Scientist: The target is a putative transcriptional regulator: MNNTIREIIKNKNLKTIEVIRKVGVAKSYFYDVMNGASIPSLQIARRISDELEVPLDELFPEETFETRN

The starting antibody Fv, numbered sequentially along each chain, is: VH: QVQLVQSGAEVKKPGSSVKVSCKASGGTFSRYSISWVRQAPGQGLEWMGGIIIRLGTTNYAQKFQGRVTITADESTSTAYMELSSLRSEDTAVYYCARGAIVINIERDTISYIRDIWGQGTTVTVSS VL: QSALTQPASVSASPGQSITISCTGTSSDIGGRGSVSWYQQHPGKAPKLLIFDVNKRPSGVSHRFSGSKSGNTASLTISGLQAEDEADYYCSSHYSAIQSVFGTGTKVTVL

Predicted starting complex, target first:
Amino acid sequence: MNNTIREIIKNKNLKTIEVIRKVGVAKSYFYDVMNGASIPSLQIARRISDELEVPLDELFPEETFETRN
Amino acid sequence: QVQLVQSGAEVKKPGSSVKVSCKASGGTFSRYSISWVRQAPGQGLEWMGGIIIRLGTTNYAQKFQGRVTITADESTSTAYMELSSLRSEDTAVYYCARGAIVINIERDTISYIRDIWGQGTTVTVSS
Amino acid sequence: QSALTQPASVSASPGQSITISCTGTSSDIGGRGSVSWYQQHPGKAPKLLIFDVNKRPSGVSHRFSGSKSGNTASLTISGLQAEDEADYYCSSHYSAIQSVFGTGTKVTVL
């Protein structure tokens, strides 16, 4: 597991299927991201962050560098 | 700035274990991931496993499952890799590497990198 | 997990350009995974050369460039210099800790 999505959903007593619906992605894609089988786009990562009400750096707890083009 | 310094060379007998340390300086250790990569003489790089420090989460390559244990001590900013039941084929240089996340806003991407590497620890397994 | 395929060796004269291929699958190189390249001089640790397909870390010469198409990534070294003689590895980084490396390419400067 390379992110905290599953833990946060569990700790906040959320329904995973409702989170998926609100984020607006395919169910299989969301499970792939949550299980670390796919790296999300930044936009999708931000939607998950917003829906779970946690900062992006809590979802992906490593040091983060920003680059442009 | 950020550095990873590994423990010194080891000579081991078959059947024993080795524990290599990787001490970080600079940065915020709890925000790292640490990967372990080995290289046998004349061979390529082989990923062994890693740890996400803040989560305590580990993942191991299937080849090493059951023989490798990766741990970290936040109070000393040190990660460890222990390999048990050593064989002559385990003779290699063992590296630790820091993982980091790169965000590219214009490309809308998240990427993972290994930007800082330790100097390597030579482990020789011979009778 | 199969290693990513690289040519075993490439050689050229100083000033020439070379390209090193790295072939994987749609689930690593061809997917959304992070493609990186590492340079390793004899007896030294690997050094990050290229990340995210084509980005250079601070301090890496612009003579190094990267690209990918389909399931193949490429590293190009332009204006080849003696110090470029080293081993080069591609990698696909799946997660914070999971990686697969290429088989490695020895570059010889003639």
């Amino acid at each position: 597991m390379n992110n905290t999505i599953r833990e946060i959903i569990k700790n906040k007593n959320l329904k995973t299927i409702e989170v998926i619906r609100k984020v607006g992605v395919a169910k299989s894609y969301f499970y792939d991201v949550m299980n670390g089988a796919s790296i999300p786009s930044l936009q999708i990562a931000r939607r998950i962050s917003d829906e779970l009400e946690v900062p992006l750096d809590e979802l992906f707890p490593e040091e983060t560098f920003e680059t442009r083009n | 700035q950020v550095q990873l310094v590994q423990s010194g060379a080891e000579v081991k007998k078959p059947g024993s274990s080795v524990k290599v340390s990787c001490k970080a300086s600079g940065g915020t250790f709890s925000r790292y991931s640490i990967s372990w990569v080995r290289q046998a003489p004349g061979q390529g790089l082989e990923w062994m496993g890693g740890i996400i420090i803040r989560l305590g989460t580990t993942n191991y390559a299937q080849k090493f499952q059951g023989r490798v244990t990766i741990t970290a001590d936040e109070s000393t900013s040190t990660a460890y890799m222990e390999l048990s039941s050593l064989r002559s084929e385990d003779t290699a240089v063992y590296y630790c590497a820091r993982g980091a996340i790169v965000i590219n806003i214009e490309r809308d991407t998240i990427s993972y990198i290994r930007d800082i590497w330790g100097q390597g620890t030579t482990v020789t397994v011979s009778s | 997990q199969s290693a990513l395929t690289q040519p075993a060796s490439v050689s050229a004269s100083p000033g020439q350009s070379i390209t090193i291929s790295c072939t994987g699958t749609s689930s690593d190189i061809g997917g959304r995974g992070s493609v990186s390249w590492y340079q390793q001089h004899p007896g030294k640790a690997p050094k990050l050369l290229i990340f995210d397909v084509n980005k250079r870390p601070s301090g890496v010469s612009h003579r190094f460039s990267g690209s990918k198409s389909g399931n193949t990534a490429s590293l190009t070294i332009s204006g080849l210099q003696a110090e470029d003689e080293a081993d080069y590895y591609c990698s696909s980084h799946y997660s914070a800790i999971q990686s697969v490396f290429g088989t490695g390419t020895k570059v010889t400067v003639l």

All structures and effects here come from computational prediction, and real binding may differ.

What does heavy Ala100Leu/light Phe51Tyr do?

Colleague: Heavy Ala100 rests against target Phe65, while light Phe51, in the framework, has no consistent contact. The pair is predicted to weaken binding. No reliable pose emerges, so crowding by the larger leucine is only a guess.

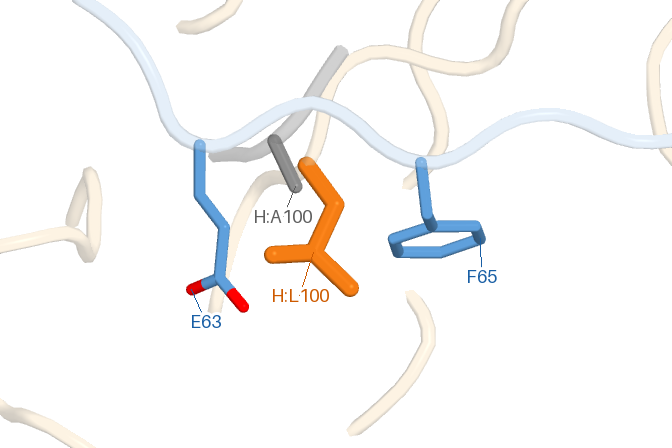
Heavy Ala100Leu is shown near target Glu63 and Phe65, with the old side chain gray, the new one orange and target residues blue. Throughout, dashed lines are the polar contacts of just the one model drawn; the text goes by what most predictions agree on, which may be fewer bonds.

Scientist: How about heavy Arg54Phe/Asn104Lys?

Colleague: Arg54 in CDR-H2 hydrogen-bonds to the target's Glu58 backbone and touches its Pro61; Asn104 in CDR-H3 meets target Thr67. The calculation strongly disfavors this design and leaves its placement uncertain. Phenylalanine cannot make arginine's hydrogen bond, but either mutation could be responsible.

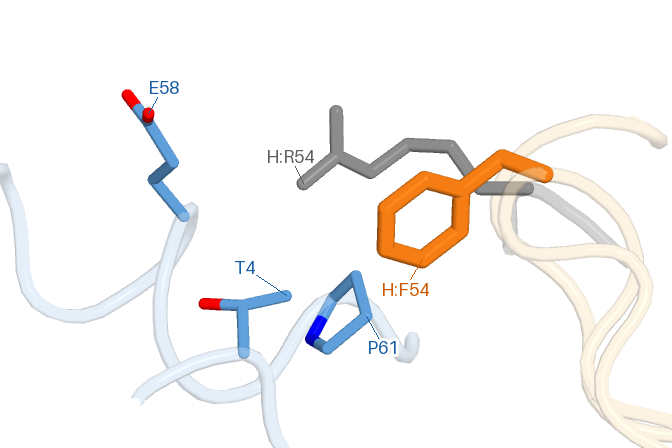
Heavy Arg54Phe is overlaid on the template's pose beside target Glu58 and Pro61.

Scientist: And heavy Ile103Asn/light Tyr94Glu?

Colleague: Heavy Ile103 lies against target Leu42 and Thr64 and pairs its backbone with Phe65 and Thr67. Light Tyr94 grazes target Asn2, Gly36 and Ile39. The change is predicted to be highly damaging. The geometry is unresolved, though a polar amide probably suits target Leu42 poorly.

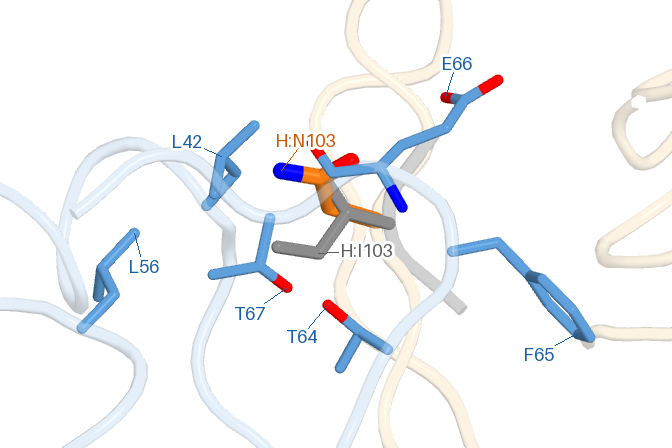
Heavy Ile103Asn appears with target Leu42, Thr64, Phe65 and Thr67.

Scientist: What happens with heavy Tyr32Arg/Asn104Tyr?

Colleague: Tyr32 in CDR-H1 only brushes target Glu63, and Asn104 sits on target Thr67. These mutations are predicted to destabilize the complex greatly. Arginine might seem a natural partner for glutamate, but there is no dependable structure to show such a pairing or explain the loss.

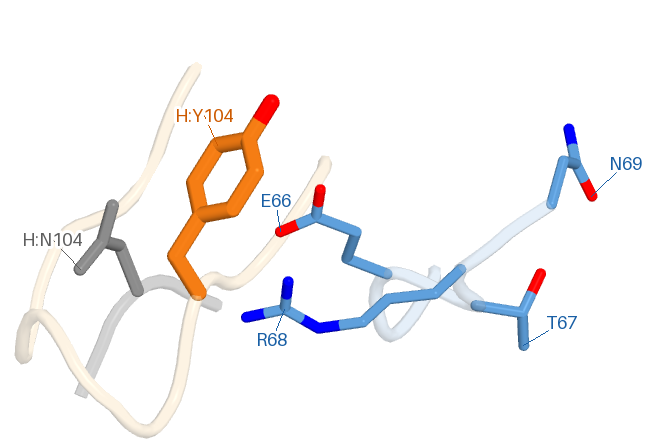
Heavy Asn104Tyr is drawn beside target Glu66 through Asn69.

Scientist: What about heavy Arg54Tyr/Tyr112Phe?

Colleague: Arg54 contacts target Glu58 and Pro61, and Tyr112 in CDR-H3 leans on target Ile39. The combination is predicted to be deleterious. Position 112 keeps its ring and loses only a hydroxyl, but with the pose uncertain, the cause stays open.

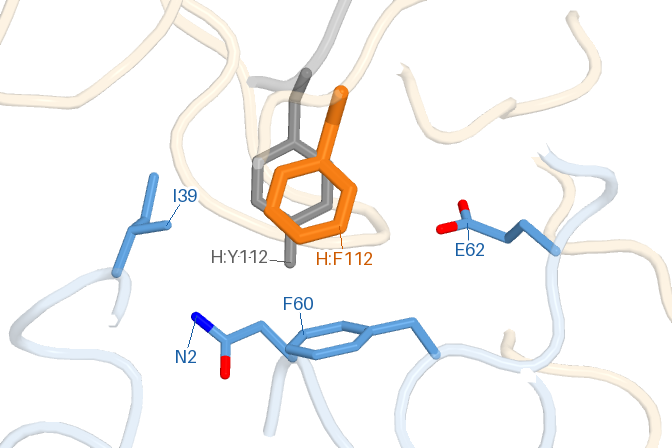
Heavy Tyr112Phe is shown with target Asn2, Ile39, Phe60 and Glu62.

Scientist: How does heavy Asn104Phe/Glu106Gly fare?

Colleague: The original residues touch target Thr67 and Arg68, respectively. Replacing them is predicted to weaken binding. The new contacts are unclear; glycine removes a negative charge near that arginine and may loosen the loop.

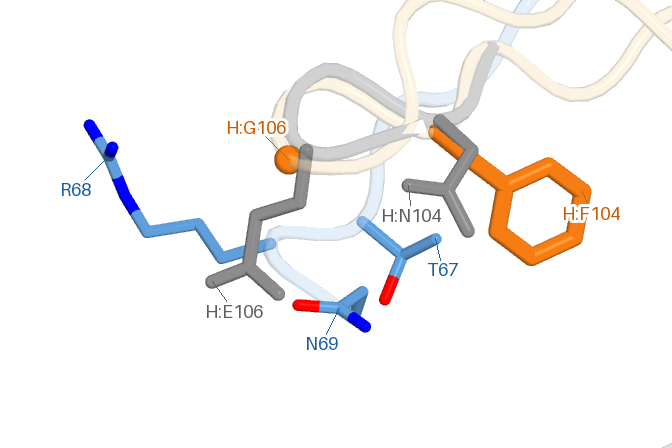
Heavy Asn104Phe/Glu106Gly appears alongside target Thr67, Arg68 and Asn69.

Scientist: And heavy Ile110Gly/Tyr112Asn?

Colleague: Both CDR-H3 residues cover target Ile39, and Ile110 also reaches target Leu42. This design is heavily disfavored by the calculation. It has no convincing placement, plausibly because a hydrophobic patch loses two large partners.

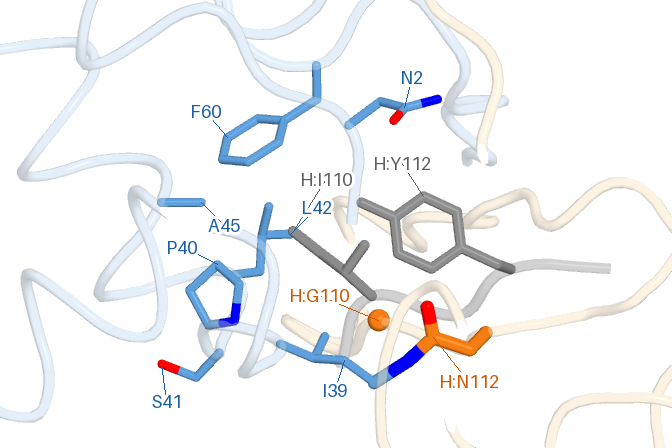
Heavy Ile110Gly/Tyr112Asn is drawn with target Ile39, Leu42 and their neighbors.

Scientist: What comes of heavy Arg54Thr/Ile110Val?

Colleague: Arg54 meets target Glu58 and Pro61, while Ile110 spans target Ile39 and Leu42. Binding is predicted to weaken sharply. Both replacements are shorter and might leave gaps, although no trustworthy pose confirms that.

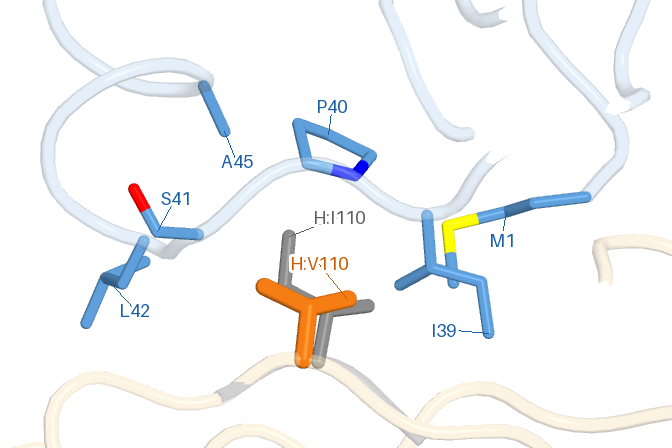
Heavy Ile110Val is shown near target Ile39 through Leu42.

Scientist: What of heavy Ser33Ala/Ile110Thr?

Colleague: Ser33 in CDR-H1 touches target Glu62, and Ile110 sits on that same hydrophobic patch. The pair is predicted to be severely deleterious. Without a settled structure, I can only infer a mismatch: a hydroxyl disappears beside a carboxylate, and another appears among nonpolar groups.

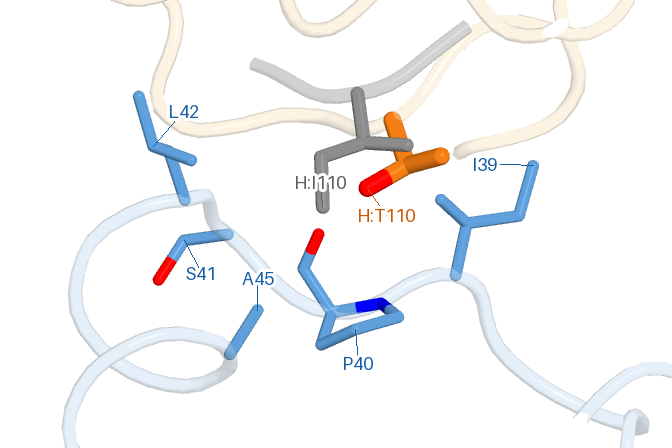
Heavy Ile110Thr is superimposed on the template's pose near target Ile39 and Leu42.

Scientist: And heavy Arg54Asn/Ile113Pro?

Colleague: Arg54 engages target Glu58 and Pro61, whereas Ile113 in CDR-H3 has no persistent target partner. The mutations are predicted to destabilize the complex markedly, so the starting antibody remains the template. The arrangement is uncertain, but proline could distort the loop without touching the target.

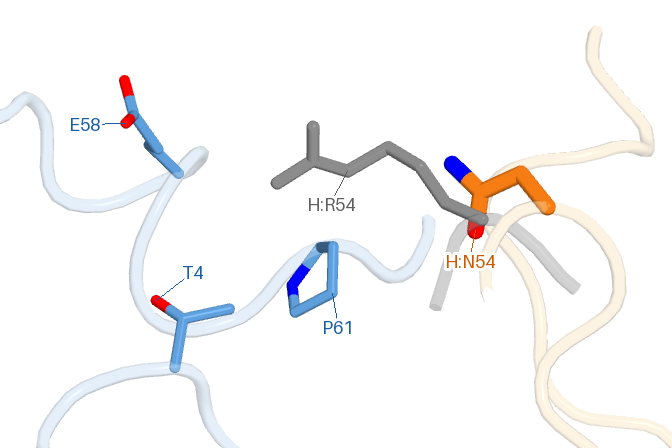
Heavy Arg54Asn is laid onto the template's pose beside target Glu58 and Pro61.

Scientist: How about heavy Arg54Ile/light His93Ser?

Colleague: Heavy Arg54 has those same Glu58 and Pro61 contacts, and light His93 in CDR-L3 skims target Ile39. This design is predicted to be beneficial and becomes the template.

Heavy Ile54 keeps the Pro61 contact without the hydrogen bond, so that bond appears dispensable, and light Ser93 still skims Ile39. Heavy Arg31 trades its salt bridge with target Asp57 for a hydrogen bond to the Glu62 backbone. Isoleucine may fit the proline ring better than aromatic or polar replacements, but each came with a second mutation.

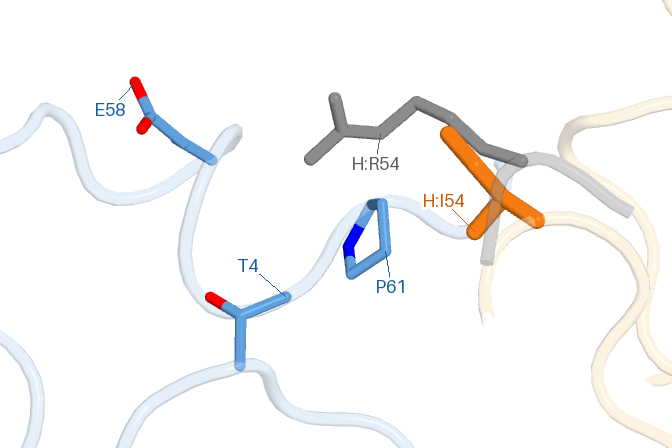
Heavy Arg54Ile appears with target Thr4, Glu58 and Pro61.

Scientist: What does heavy Gly99Thr/Asp108Asn do?

Colleague: In CDR-H3, Gly99 scarcely reaches target Glu62, while Asp108 nestles against target Leu42 and Gln43 and hydrogen-bonds to their backbone. The result is predicted to be very damaging.

Asn108 retains the hydrogen bonds but loses the packing, Thr99 remains marginal, and heavy Arg31 loses its new bond. Aspartate's charge may suit the start of this target helix, or the loop may need glycine's flexibility.

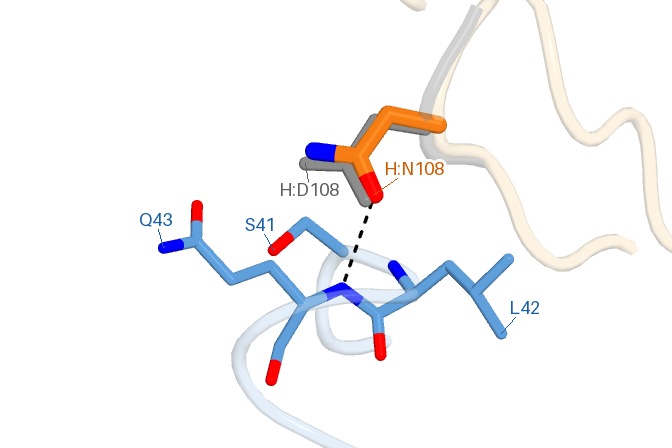
Heavy Asp108Asn is drawn beside target Ser41, Leu42 and Gln43.

Scientist: And light Lys55Gln/Ala96Ser?

Colleague: In the template, Lys55 in CDR-L2 lightly touches target Thr67, Arg68 and Asn69, and Ala96 in CDR-L3 has no stable contact. The pair is predicted to strengthen binding greatly and is carried forward.

Ser96 hydrogen-bonds to target Glu62, while Gln55 just brushes Thr67. Heavy Ile52, Leu55 and Arg98 gain packing against target Glu62, Pro61 and Phe65, respectively, although hydrogen bonds to target Asn69 disappear. Giving the glutamate a hydroxyl partner is a plausible explanation, but Gln55 may contribute.

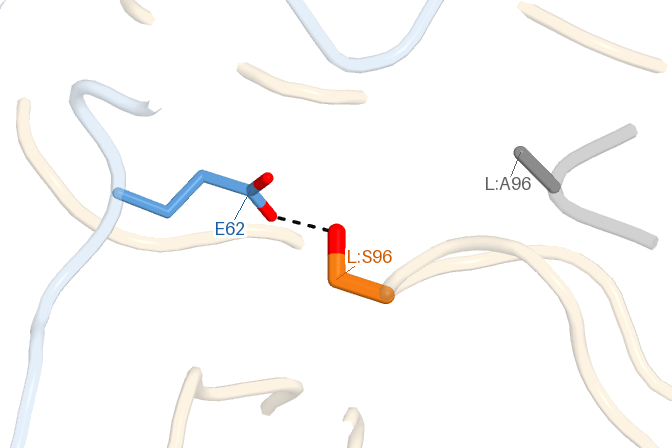
Light Ala96Ser is shown at target Glu62, with the earlier binder laid onto the new pose.

Scientist: What happens with heavy Ile101Leu/Ile105Pro?

Colleague: Ile101 contacts target Phe60, Glu62 and Thr64, pairing its backbone with Glu63 and Phe65. Ile105 makes a backbone hydrogen bond with target Thr67 and touches Arg68. The calculation favors this design, making it the template.

Leu101 preserves its predecessor's contacts. Pro105 gives up the old ones to lie against target Leu42 and Glu66, and heavy Val102 gains contact with Thr67. Proline may stiffen the loop while adding nonpolar contact, though its effect cannot be separated from leucine's.

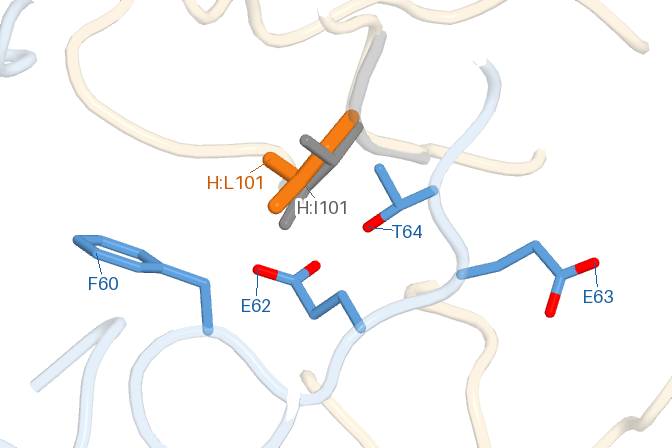
Heavy Ile101Leu appears among target Phe60, Glu62, Glu63 and Thr64.

Scientist: How does heavy Leu101Met/light Ser96Ala fare?

Colleague: Heavy Leu101 sits against target Phe60, Glu62 and Thr64, and light Ser96 hydrogen-bonds to that glutamate. Changing both is predicted to destabilize the complex, so the template stays.

Met101 keeps the backbone pairing but loses contact with Glu62, which Ala96 touches without a hydrogen bond. That suggests the glutamate matters, without isolating either mutation.

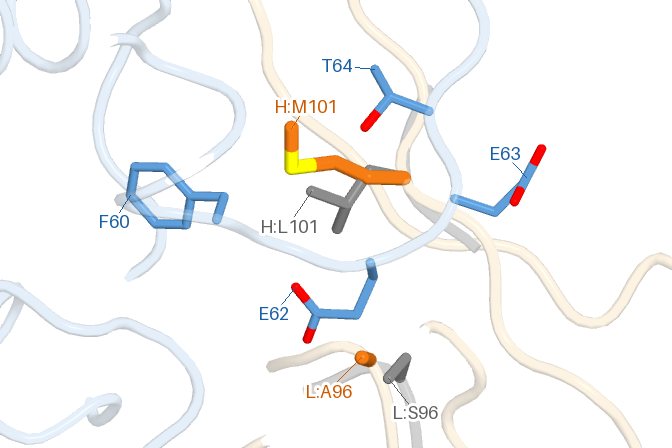
Heavy Leu101Met/light Ser96Ala is drawn with target Phe60, Glu62 and Thr64.

Scientist: What about heavy Arg98Ser/Leu101Phe?

Colleague: Arg98 rests on target Phe65, while Leu101 fits beside target Phe60 and pairs with Glu63 and Phe65. This design is predicted to be strongly deleterious.

The antibody shifts, leaving Ser98 only grazing target Arg68. Phe101 touches target Glu62, Glu63 and Thr64 but loses Phe60 and the backbone bond to Glu63. The ring may be too bulky, and losing arginine's packing may compound that.

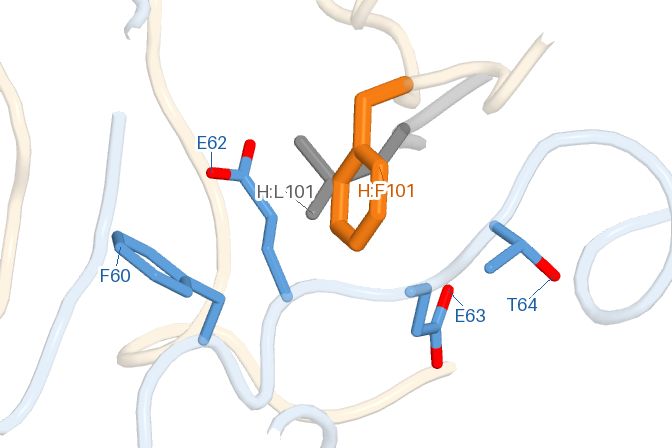
Heavy Leu101Phe is shown near target Phe60, Glu62, Glu63 and Thr64.

Scientist: And heavy Ile103Ser/light Ser95Gln?

Colleague: Heavy Ile103 contacts target Leu42 and Thr64, with backbone bonds to Phe65 and Thr67; light Ser95 touches target Asn2. The mutations are predicted to weaken binding drastically.

The pose moves, and Ser103 retains only the Leu42 contact, while Gln95 forms a backbone bond with target Ile39. As with asparagine at heavy 103, a polar side chain may fail to hold the backbone in register, though neither mutation appears alone.

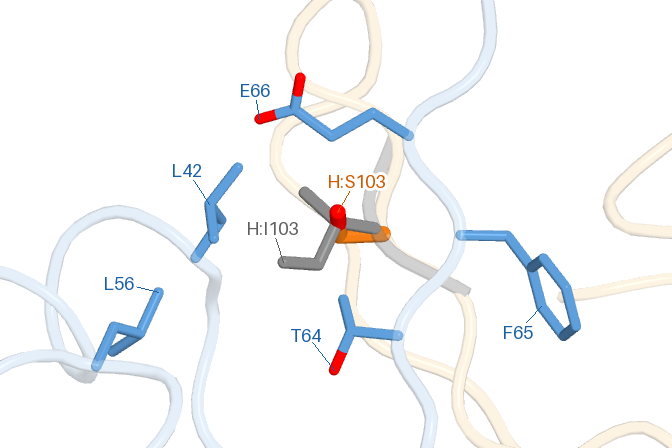
Heavy Ile103Ser appears beside target Leu42, Thr64 and Phe65.

Scientist: Which design comes out best overall?

Colleague: The one combining heavy Arg54Ile/Ile101Leu/Ile105Pro with light Lys55Gln/His93Ser/Ala96Ser. These mutations together are predicted to be highly advantageous over the start, with a confidently modelled interface. Its sequence is: VH: QVQLVQSGAEVKKPGSSVKVSCKASGGTFSRYSISWVRQAPGQGLEWMGGIIIILGTTNYAQKFQGRVTITADESTSTAYMELSSLRSEDTAVYYCARGALVINPERDTISYIRDIWGQGTTVTVSS VL: QSALTQPASVSASPGQSITISCTGTSSDIGGRGSVSWYQQHPGKAPKLLIFDVNQRPSGVSHRFSGSKSGNTASLTISGLQAEDEADYYCSSSYSSIQSVFGTGTKVTVL

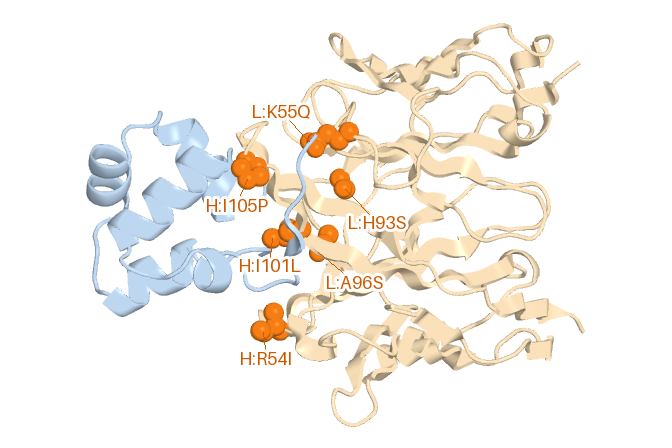
The whole complex shows the target in pale blue, the antibody in pale orange and the mutated side chains as orange spheres.

Scientist: So what does this target want from a binder?

Colleague: The predictions favor a CDR-H3 whose backbone pairs with target Glu63, Phe65 and Thr67, supported by branched aliphatic side chains: leucine or isoleucine at heavy 101 and isoleucine at 103. Heavy Pro105, Ile110 and Tyr112 cover the target's Ile39 and Leu42 patch, heavy Asp108 meets the helix start, and heavy Arg98 and Ala100 contact target Phe65. They also favor heavy Ile54 against target Pro61, and hydroxyls at heavy 33 and light 96 for target Glu62.

Designs with small or polar replacements at heavy 103 or 110, aromatics at heavy 54, 101 or 104, or fewer partners for target Glu62 are disfavored. Because every mutation comes in a pair, these preferences at individual positions remain inferences.